# A nanobody against a DUF2922 domain-containing protein

The target was a DUF2922 domain-containing protein from Bacillaceae.

Target sequence: MGSKVKTLELSFVTELNKTATISIEQPKEPIDVERVKAAMDTIIQQGALTSKSGKLVAKKDVRLIERTVNDYSL

Starting nanobody: ELQLVESGGGLVQAGGSLTVSCAASGFTIDDYSMHWSRQAPGKERELVATIIPGVGTVYADTVKGRFTISRDNAKNTLYLQMNSLKPEDTAMYYCARFDLSRGGRTYWGQGTQVTVSG

Folding the sequences together gives this model.
Amino acid sequence: MGSKVKTLELSFVTELNKTATISIEQPKEPIDVERVKAAMDTIIQQGALTSKSGKLVAKKDVRLIERTVNDYSL
Amino acid sequence: ELQLVESGGGLVQAGGSLTVSCAASGFTIDDYSMHWSRQAPGKERELVATIIPGVGTVYADTVKGRFTISRDNAKNTLYLQMNSLKPEDTAMYYCARFDLSRGGRTYWGQGTQVTVSG
């Protein structure tokens, strides 16, 4: 079995009605969804994180992504 | 009384490193999401890094890979380790706590100046 890497993706709606994604590498599990939601609200309220599609205006979704890397010796 | 006091700012040459600290009193930092923000002259304040207790950390794209947010719960202190500093990192750095349960109330420190020359 190769290495596994997990990323928690926080997706937002932008001012231009596009999707912007911010990632947390190697999140602690189990995922505390309520703390994540609160943090996303804070990020929106501060208006300080921007995307090329404008400021973040709403939460869209939260996804836990797992990548498995298998290396084969040559 | 709730207080946030930043320290550790200073003048550093481009490519250098610096750690800024935020001593918190009146609450336990591990109970809240804590943030570092910065403001350069003539610019809006921008969020630099966030630590979410029990979850993880978030970084602005402009600092990802160079800055690390952390905390020492025994000292009730938040840190921002800044490596590979660039002149565009020059700003007043603030730590913050946001209390959304009270209508989005925000607690900021007074800030600590970081100046990157070269």

All structures and binding effects described here were predicted by computation, and none was measured.

## CDR2 and CDR3 on the target's strands and helix

The mutant carrying glycine 56 to tyrosine showed a large loss of predicted affinity. In the starting nanobody, which served as the template, Gly56 of CDR2 only grazed target Ile24. The tyrosine mutant could not be placed reliably on the target, so its contacts were unknown. The loop may have lacked room for a ring, or needed glycine's backbone freedom.

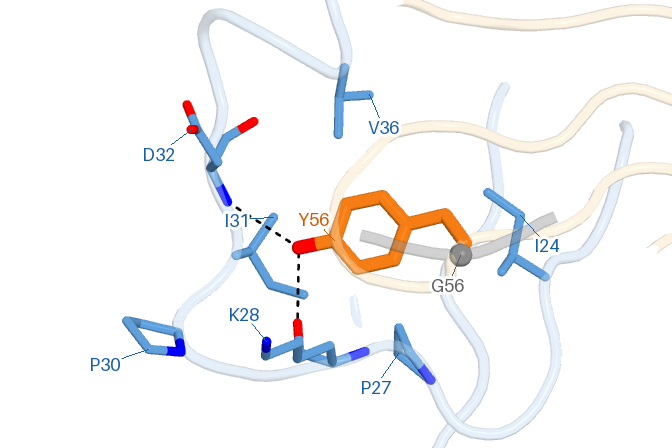
Glycine 56 to tyrosine, with the old residue in gray, the new in orange and target residues, including Ile24, Pro27 and Val36, in blue. These views use one predicted model apiece and draw its polar contacts as dashes; the text goes by what most predictions agree on, which may be fewer bonds.

Introducing isoleucine 52 to aspartate sharply decreased predicted affinity. Ile52, also in CDR2, had rested against Arg35 and Ala39 on the target's helix, whereas the mutant gave no dependable complex. Despite the nearby arginine, burying a carboxylate where hydrocarbon had been was probably costly.

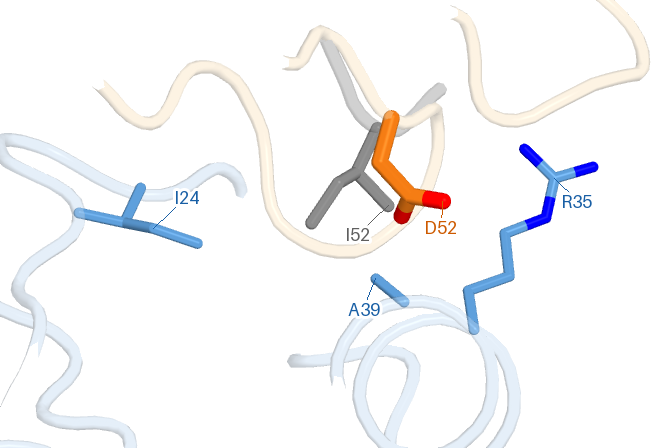
Isoleucine 52 to aspartate, laid onto the template's pose beside target Ile24, Arg35 and Ala39.

The bottom line on phenylalanine 98 to leucine was poorer predicted binding. This CDR3 ring had lain against target Thr42 and Gln46, and the mutant's position on the target was uncertain. Leucine is also hydrophobic, so the ring's breadth or flatness may have mattered.

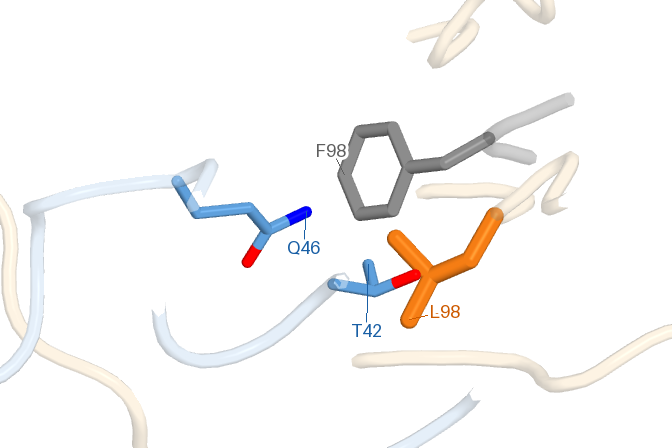
Phenylalanine 98 to leucine, with target Thr42 and Gln46.

Valine 58 to isoleucine appeared inconsequential for modelled binding. Both side chains at this CDR2 position met Ile22 and Ile24 on a target strand. The hydrophobic patch accommodated an extra carbon without evident reward, and the starting design remained the template.

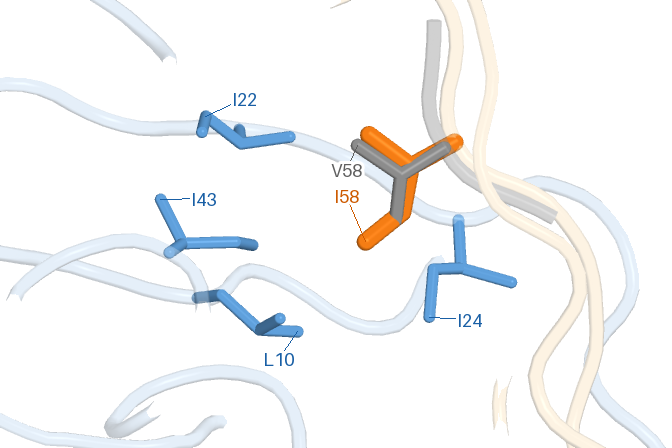
Valine 58 to isoleucine, among target Leu10, Ile22, Ile24 and Ile43.

## Around target Arg35 and Ala39

The serine 33 to asparagine mutant gained predicted affinity. Ser33 in CDR1 had only brushed target Ala39, but Asn33 formed a hydrogen bond to the backbone of target Arg35. Binder Val55 also gained contact with target Asp32. The longer amide side chain seemed to reach a partner that the hydroxyl could not, and this mutant became the template.

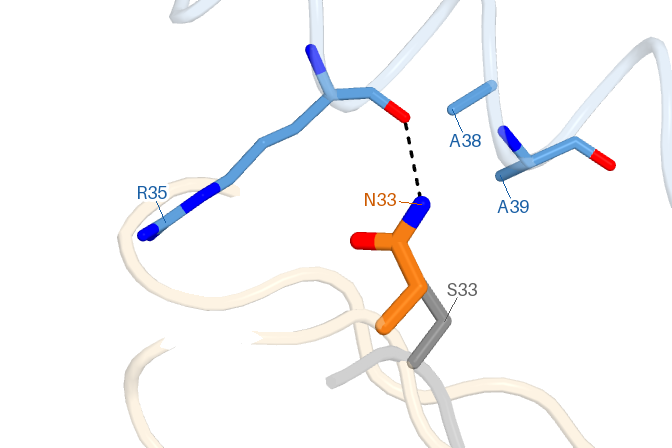
Serine 33 to asparagine, beside target Arg35, Ala38 and Ala39.

Introducing aspartate 30 to leucine left predicted affinity essentially unchanged. Either residue at this CDR1 position made only glancing contact with target Arg35, which probably explained why trading charge for hydrocarbon mattered so little. The template kept Asp30.

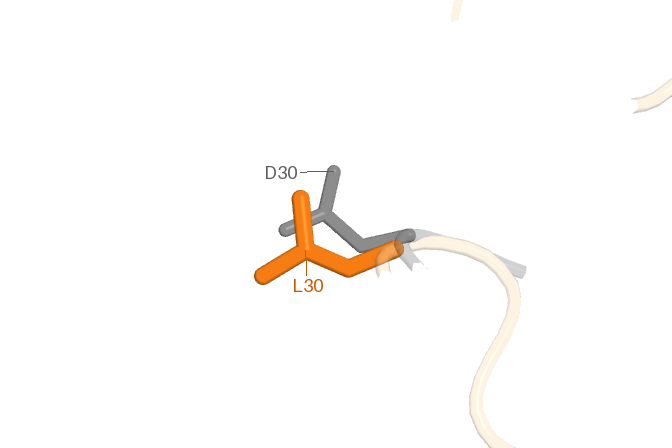
Aspartate 30 to leucine, with no target residue near enough to be drawn.

For isoleucine 52 to methionine, the verdict was much poorer predicted binding. Methionine kept the contact with target Ala39 but exchanged target Arg35 for Ile24 and Val36, while binder Val55 picked up Arg35. The contacts alone did not explain so large a loss. Together with the aspartate result, it suggested a need for isoleucine's branched shape as well as its hydrophobicity.

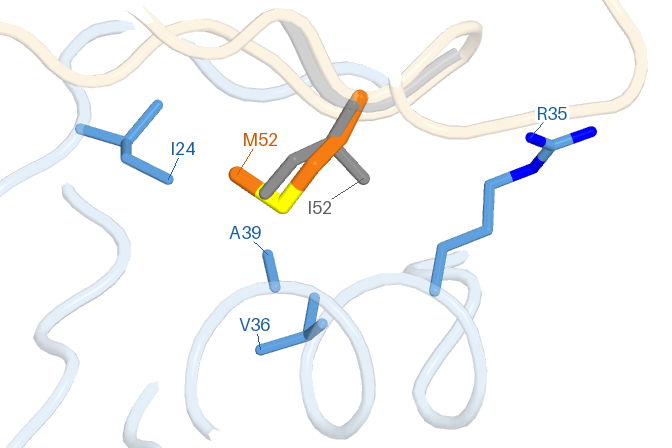
Isoleucine 52 to methionine, with target Ile24, Arg35, Val36 and Ala39.

Asparagine 33 to threonine appeared detrimental to computed binding. The hydrogen bond to target Arg35 gave way to faint contacts with target Ala39 and Thr42. Binder His35 also lost target Thr42, and binder Val55 lost target Asp32. Like serine, threonine probably held its hydroxyl too near its own backbone to bridge the gap.

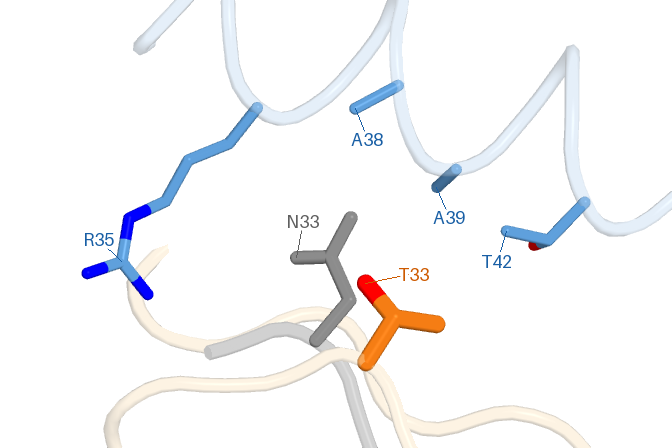
Asparagine 33 to threonine, facing target Arg35, Ala38, Ala39 and Thr42.

A mutant combining asparagine 33 to leucine, phenylalanine 98 to histidine and glycine 104 to serine showed a large loss of predicted affinity. Leu33 leaned on target Ala39 without the hydrogen bond to Arg35, and His98 kept target Thr42 but lost Gln46. In CDR3, Ser104 hydrogen-bonded to target Gln45, which glycine had scarcely reached. Binder His35, Val55 and Leu100 lost their respective contacts with target Thr42, Asp32 and Asp41. The new bond evidently did not compensate, although no single swap could be blamed.

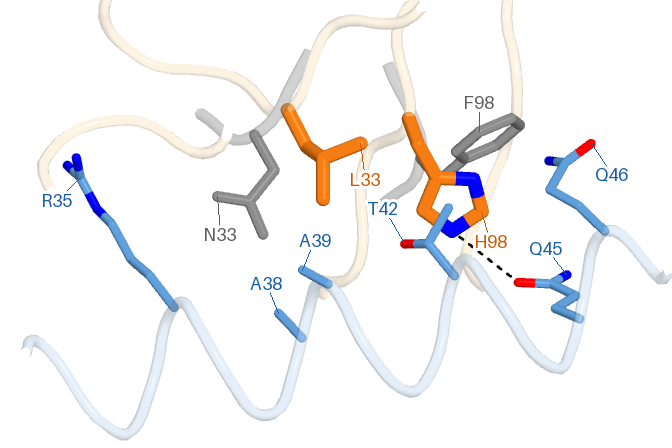
Asparagine 33 to leucine and phenylalanine 98 to histidine, with target residues including Arg35, Ala39, Thr42 and Gln46.

Introducing asparagine 33 to proline greatly decreased predicted affinity. No trustworthy arrangement of the complex emerged. Proline has no side-chain donor to replace asparagine's bond to the target backbone, and its ring may also have distorted CDR1.

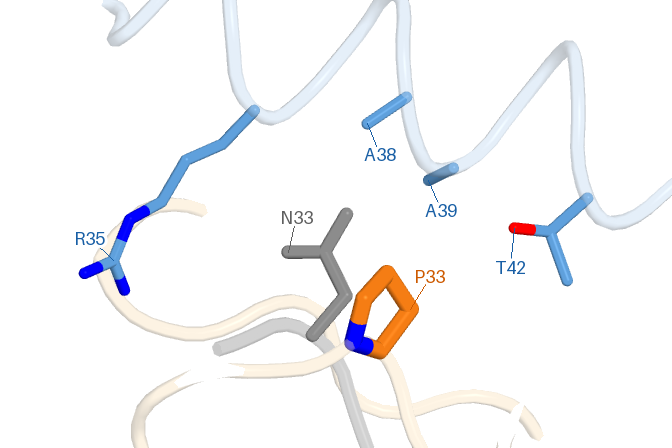
Asparagine 33 to proline, near target Arg35, Ala38, Ala39 and Thr42.

## The CDR1 and CDR2 surface

The bottom line on glycine 54 to tryptophan was weaker predicted binding. Gly54 in CDR2 had skimmed target Lys28 and Pro30, and tryptophan did no more than skim target Lys28 and Arg35. The indole thus found no firm seat, and may have cost the loop a conformation that glycine adopts easily.

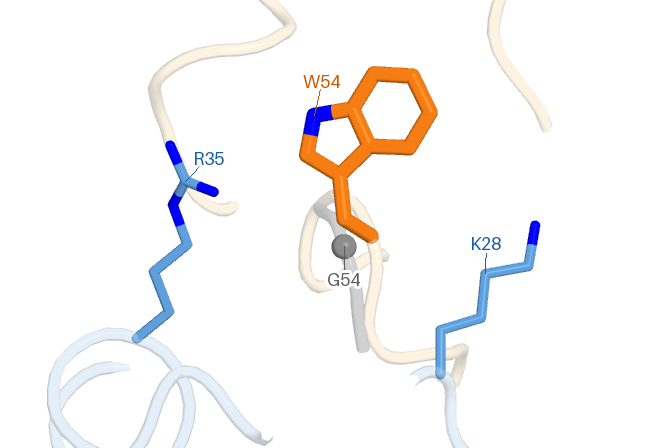
Glycine 54 to tryptophan, with target Lys28 and Arg35.

Valine 58 to tyrosine appeared highly detrimental to modelled binding. Valine had sat against target Ile22 and Ile24, but the mutant's placement was too uncertain to assign contacts. Since isoleucine had been tolerated, the patch seemed to accept modest aliphatic growth but not a long ring with a polar tip.

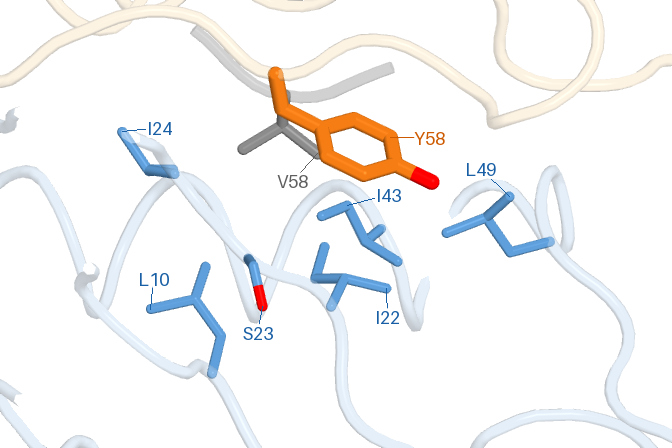
Valine 58 to tyrosine, among target residues including Ile22, Ile24, Ile43 and Leu49.

The asparagine 33 to tyrosine mutant suffered a large loss of predicted affinity. It too lacked a reliable bound model. Tyrosine can donate a hydrogen bond, but its ring was probably too large for the space from which asparagine reached target Arg35.

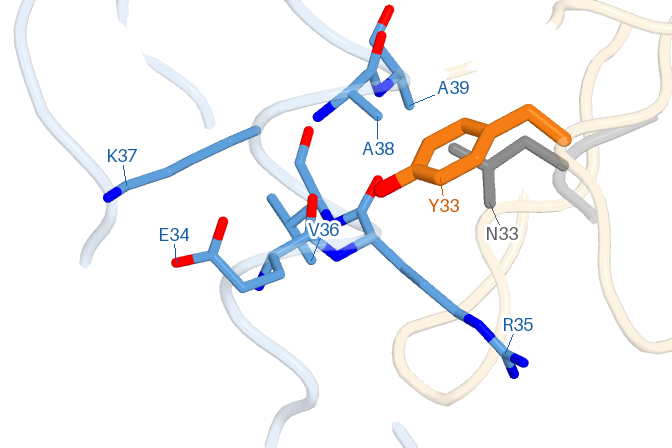
Asparagine 33 to tyrosine, laid onto the template's pose beside target residues Glu34 through Ala39.

## CDR3 and the strand patch

Introducing leucine 100 to glycine left predicted affinity about the same. Leu100 in CDR3 had covered target Asp41 and Thr42, whereas glycine made no consistent contact. Leucine's contact with these polar residues was apparently worth little. The swap was not retained.

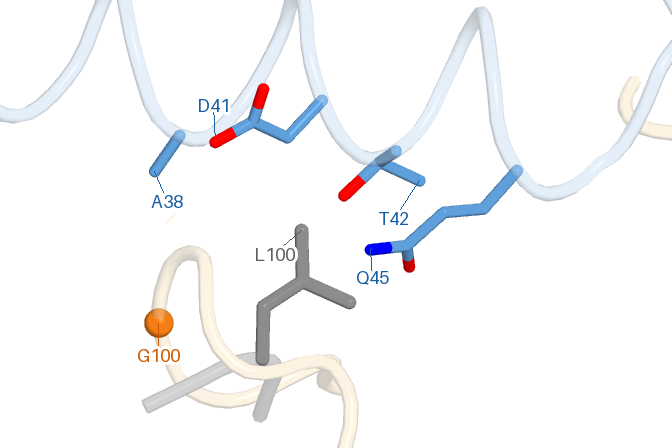
Leucine 100 to glycine, with target Ala38, Asp41, Thr42 and Gln45.

For valine 58 to isoleucine, leucine 100 to proline and arginine 102 to asparagine together, the result was improved predicted binding. Ile58 kept valine's contacts with target Ile22 and Ile24. Pro100 lay against target Ala38 and Asp41, where leucine had met Asp41 and Thr42, and neither residue at CDR3 position 102 engaged the target steadily. Proline may have stiffened the loop, but although Ile58 alone had earlier been neutral, the gain could not be assigned to any one swap. All three entered the template.

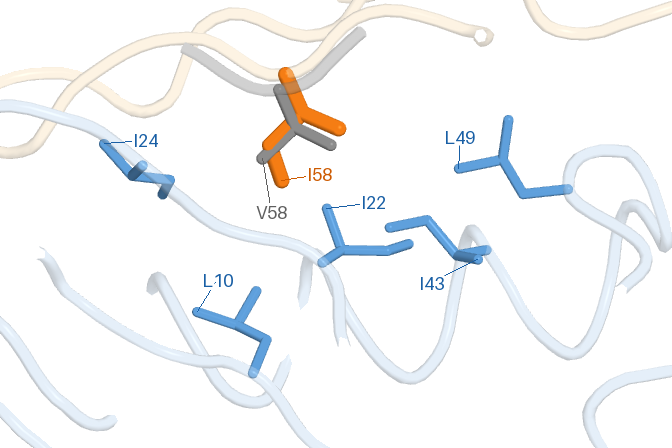
Valine 58 to isoleucine, with target Leu10, Ile22, Ile24, Ile43 and Leu49.

## Where the target's loop meets its helix

Proline 53 to tryptophan appeared strongly detrimental to predicted binding. Pro53 in CDR2 had both nestled against target Arg35 and hydrogen-bonded to it through its own backbone, and tryptophan kept only the packing. Farther away, binder Leu47 shifted from target Ala48 to Leu49, binder Phe98 shifted from target Gln46 to Gln45, and binder Trp108 met Gln46. Proline had plausibly held the backbone in position for the bond.

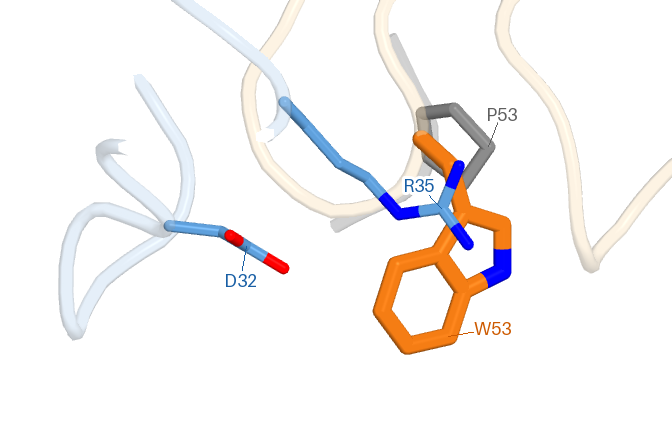
Proline 53 to tryptophan, beside target Asp32 and Arg35.

The mutant with glycine 54 to arginine, valine 55 to proline and phenylalanine 98 to histidine showed a steep loss of predicted affinity. Arg54, unlike glycine, lay along target Lys28, Pro30 and Asp32, with hydrogen bonds to the backbone of the latter two and a salt bridge to Asp32. Pro55 preserved the backbone bond to target Lys28 and the contact with Val36, while trading target Asp32 for Leu8 and Pro27. His98 hydrogen-bonded to target Thr42 but lost Gln46. Binder Asn33 gained packing against target Arg35, while binder Pro53 lost its bond to that residue. The lost interactions may have outweighed the new ones, but the swaps' effects could not be separated.

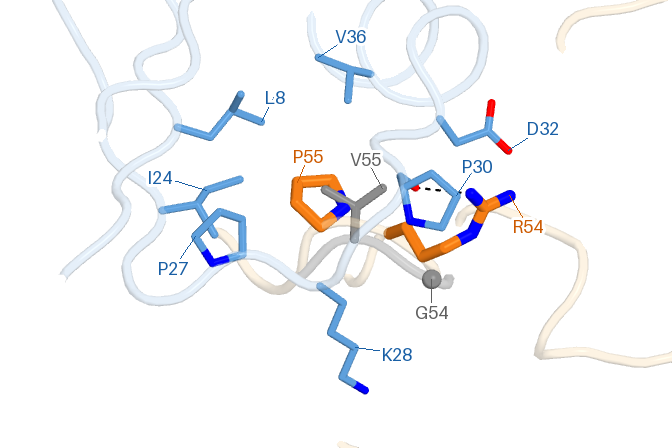
Glycine 54 to arginine and valine 55 to proline, with target residues including Pro27, Lys28, Pro30, Asp32 and Val36.

Introducing tyrosine 32 to asparagine greatly decreased predicted affinity. Neither residue at this CDR1 position held a steady contact with the target, so the effect was presumably indirect. Binder Phe98 lost target Gln46, and binder Pro100 lost target Ala38. New hydrogen bonds joined the backbone of binder Asp30 to target Arg35 and binder Thr106 to target Gln46, and binder Leu47 reached target Leu49. The tyrosine may have braced the binding loops from within the nanobody.

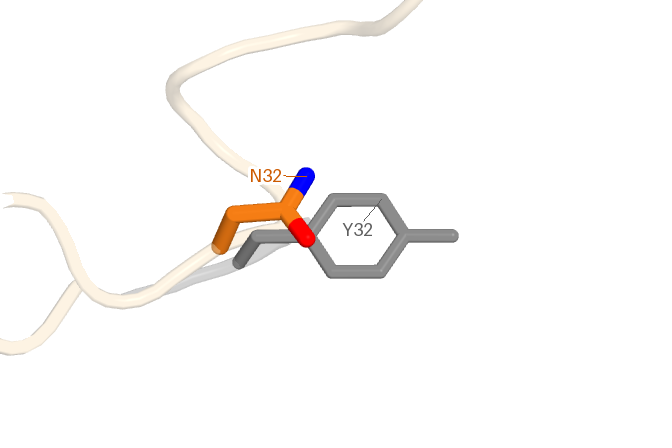
Tyrosine 32 to asparagine, with no target residue close enough to show.

The bottom line on asparagine 33 to alanine was far poorer predicted binding. Alanine sat against target Ala39 but could not replace the hydrogen bond to Arg35. The backbone of binder Asp31 also lost its bond to target Arg35, binder Phe98 moved from target Gln46 to Gln45, and binder Pro100 lost target Ala38, although binder Leu47 gained target Leu49. The amide seemed to help align the nanobody along the helix, and it stayed in the template.

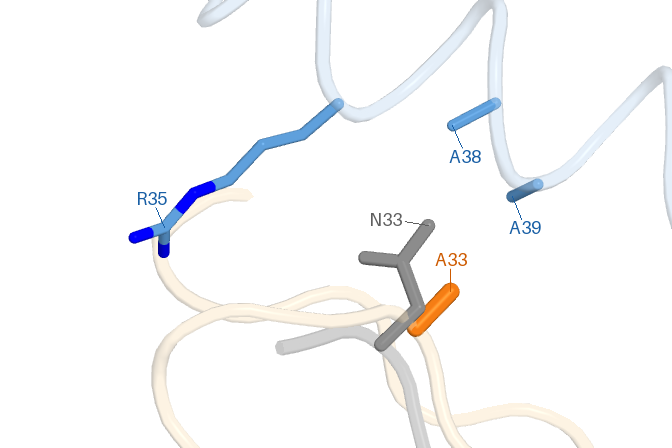
Asparagine 33 to alanine, with target Arg35, Ala38 and Ala39.

## The whole interface

The best design carried serine 33 to asparagine, valine 58 to isoleucine, leucine 100 to proline and arginine 102 to asparagine. Its predicted binding was far better than that of the starting nanobody, and its interface was modelled with moderate confidence.

Final nanobody: ELQLVESGGGLVQAGGSLTVSCAASGFTIDDYNMHWSRQAPGKERELVATIIPGVGTIYADTVKGRFTISRDNAKNTLYLQMNSLKPEDTAMYYCARFDPSNGGRTYWGQGTQVTVSG

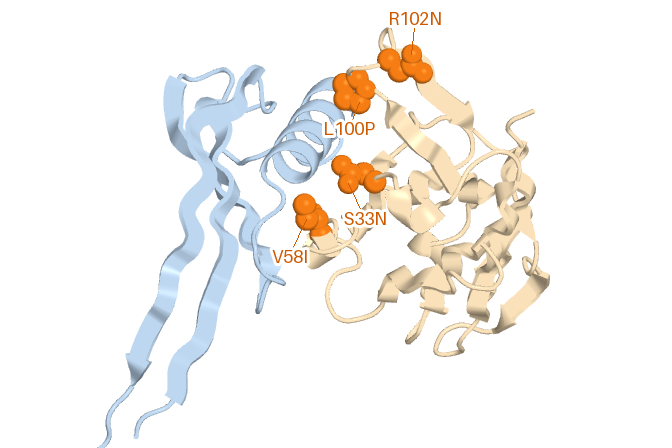
The final complex, with the target in pale blue, the binder in pale orange and the side chains that differ from the start as orange spheres.

The predictions favored a binder fitted closely around target Arg35. Binder Asn33 bonded to that residue's backbone and outperformed every alternative tried, while the backbones of binder Asp31 and Pro53 supplied further bonds. Branched, hydrophobic Ile52 lay over target Arg35 and Ala39, and binder Val55 paired backbones with target Lys28. Farther along the helix, target Thr42 and Gln46 were best served by phenylalanine at binder position 98, with binder His35 also meeting Thr42. Target Ile22 and Ile24 suited valine or isoleucine at binder position 58.

The models also favored keeping binder Tyr32, Pro53, Gly54 and Gly56, possibly for loop shape. Binder positions 30 and 100 were more forgiving, and Pro100 and Asn102 were supported only as a set with Ile58. The predictions argued against large aromatic rings at binder positions 33, 53, 54, 56 and 58, against aspartate or methionine at 52, and against adding polar contacts elsewhere at the expense of the fit along the target's helix.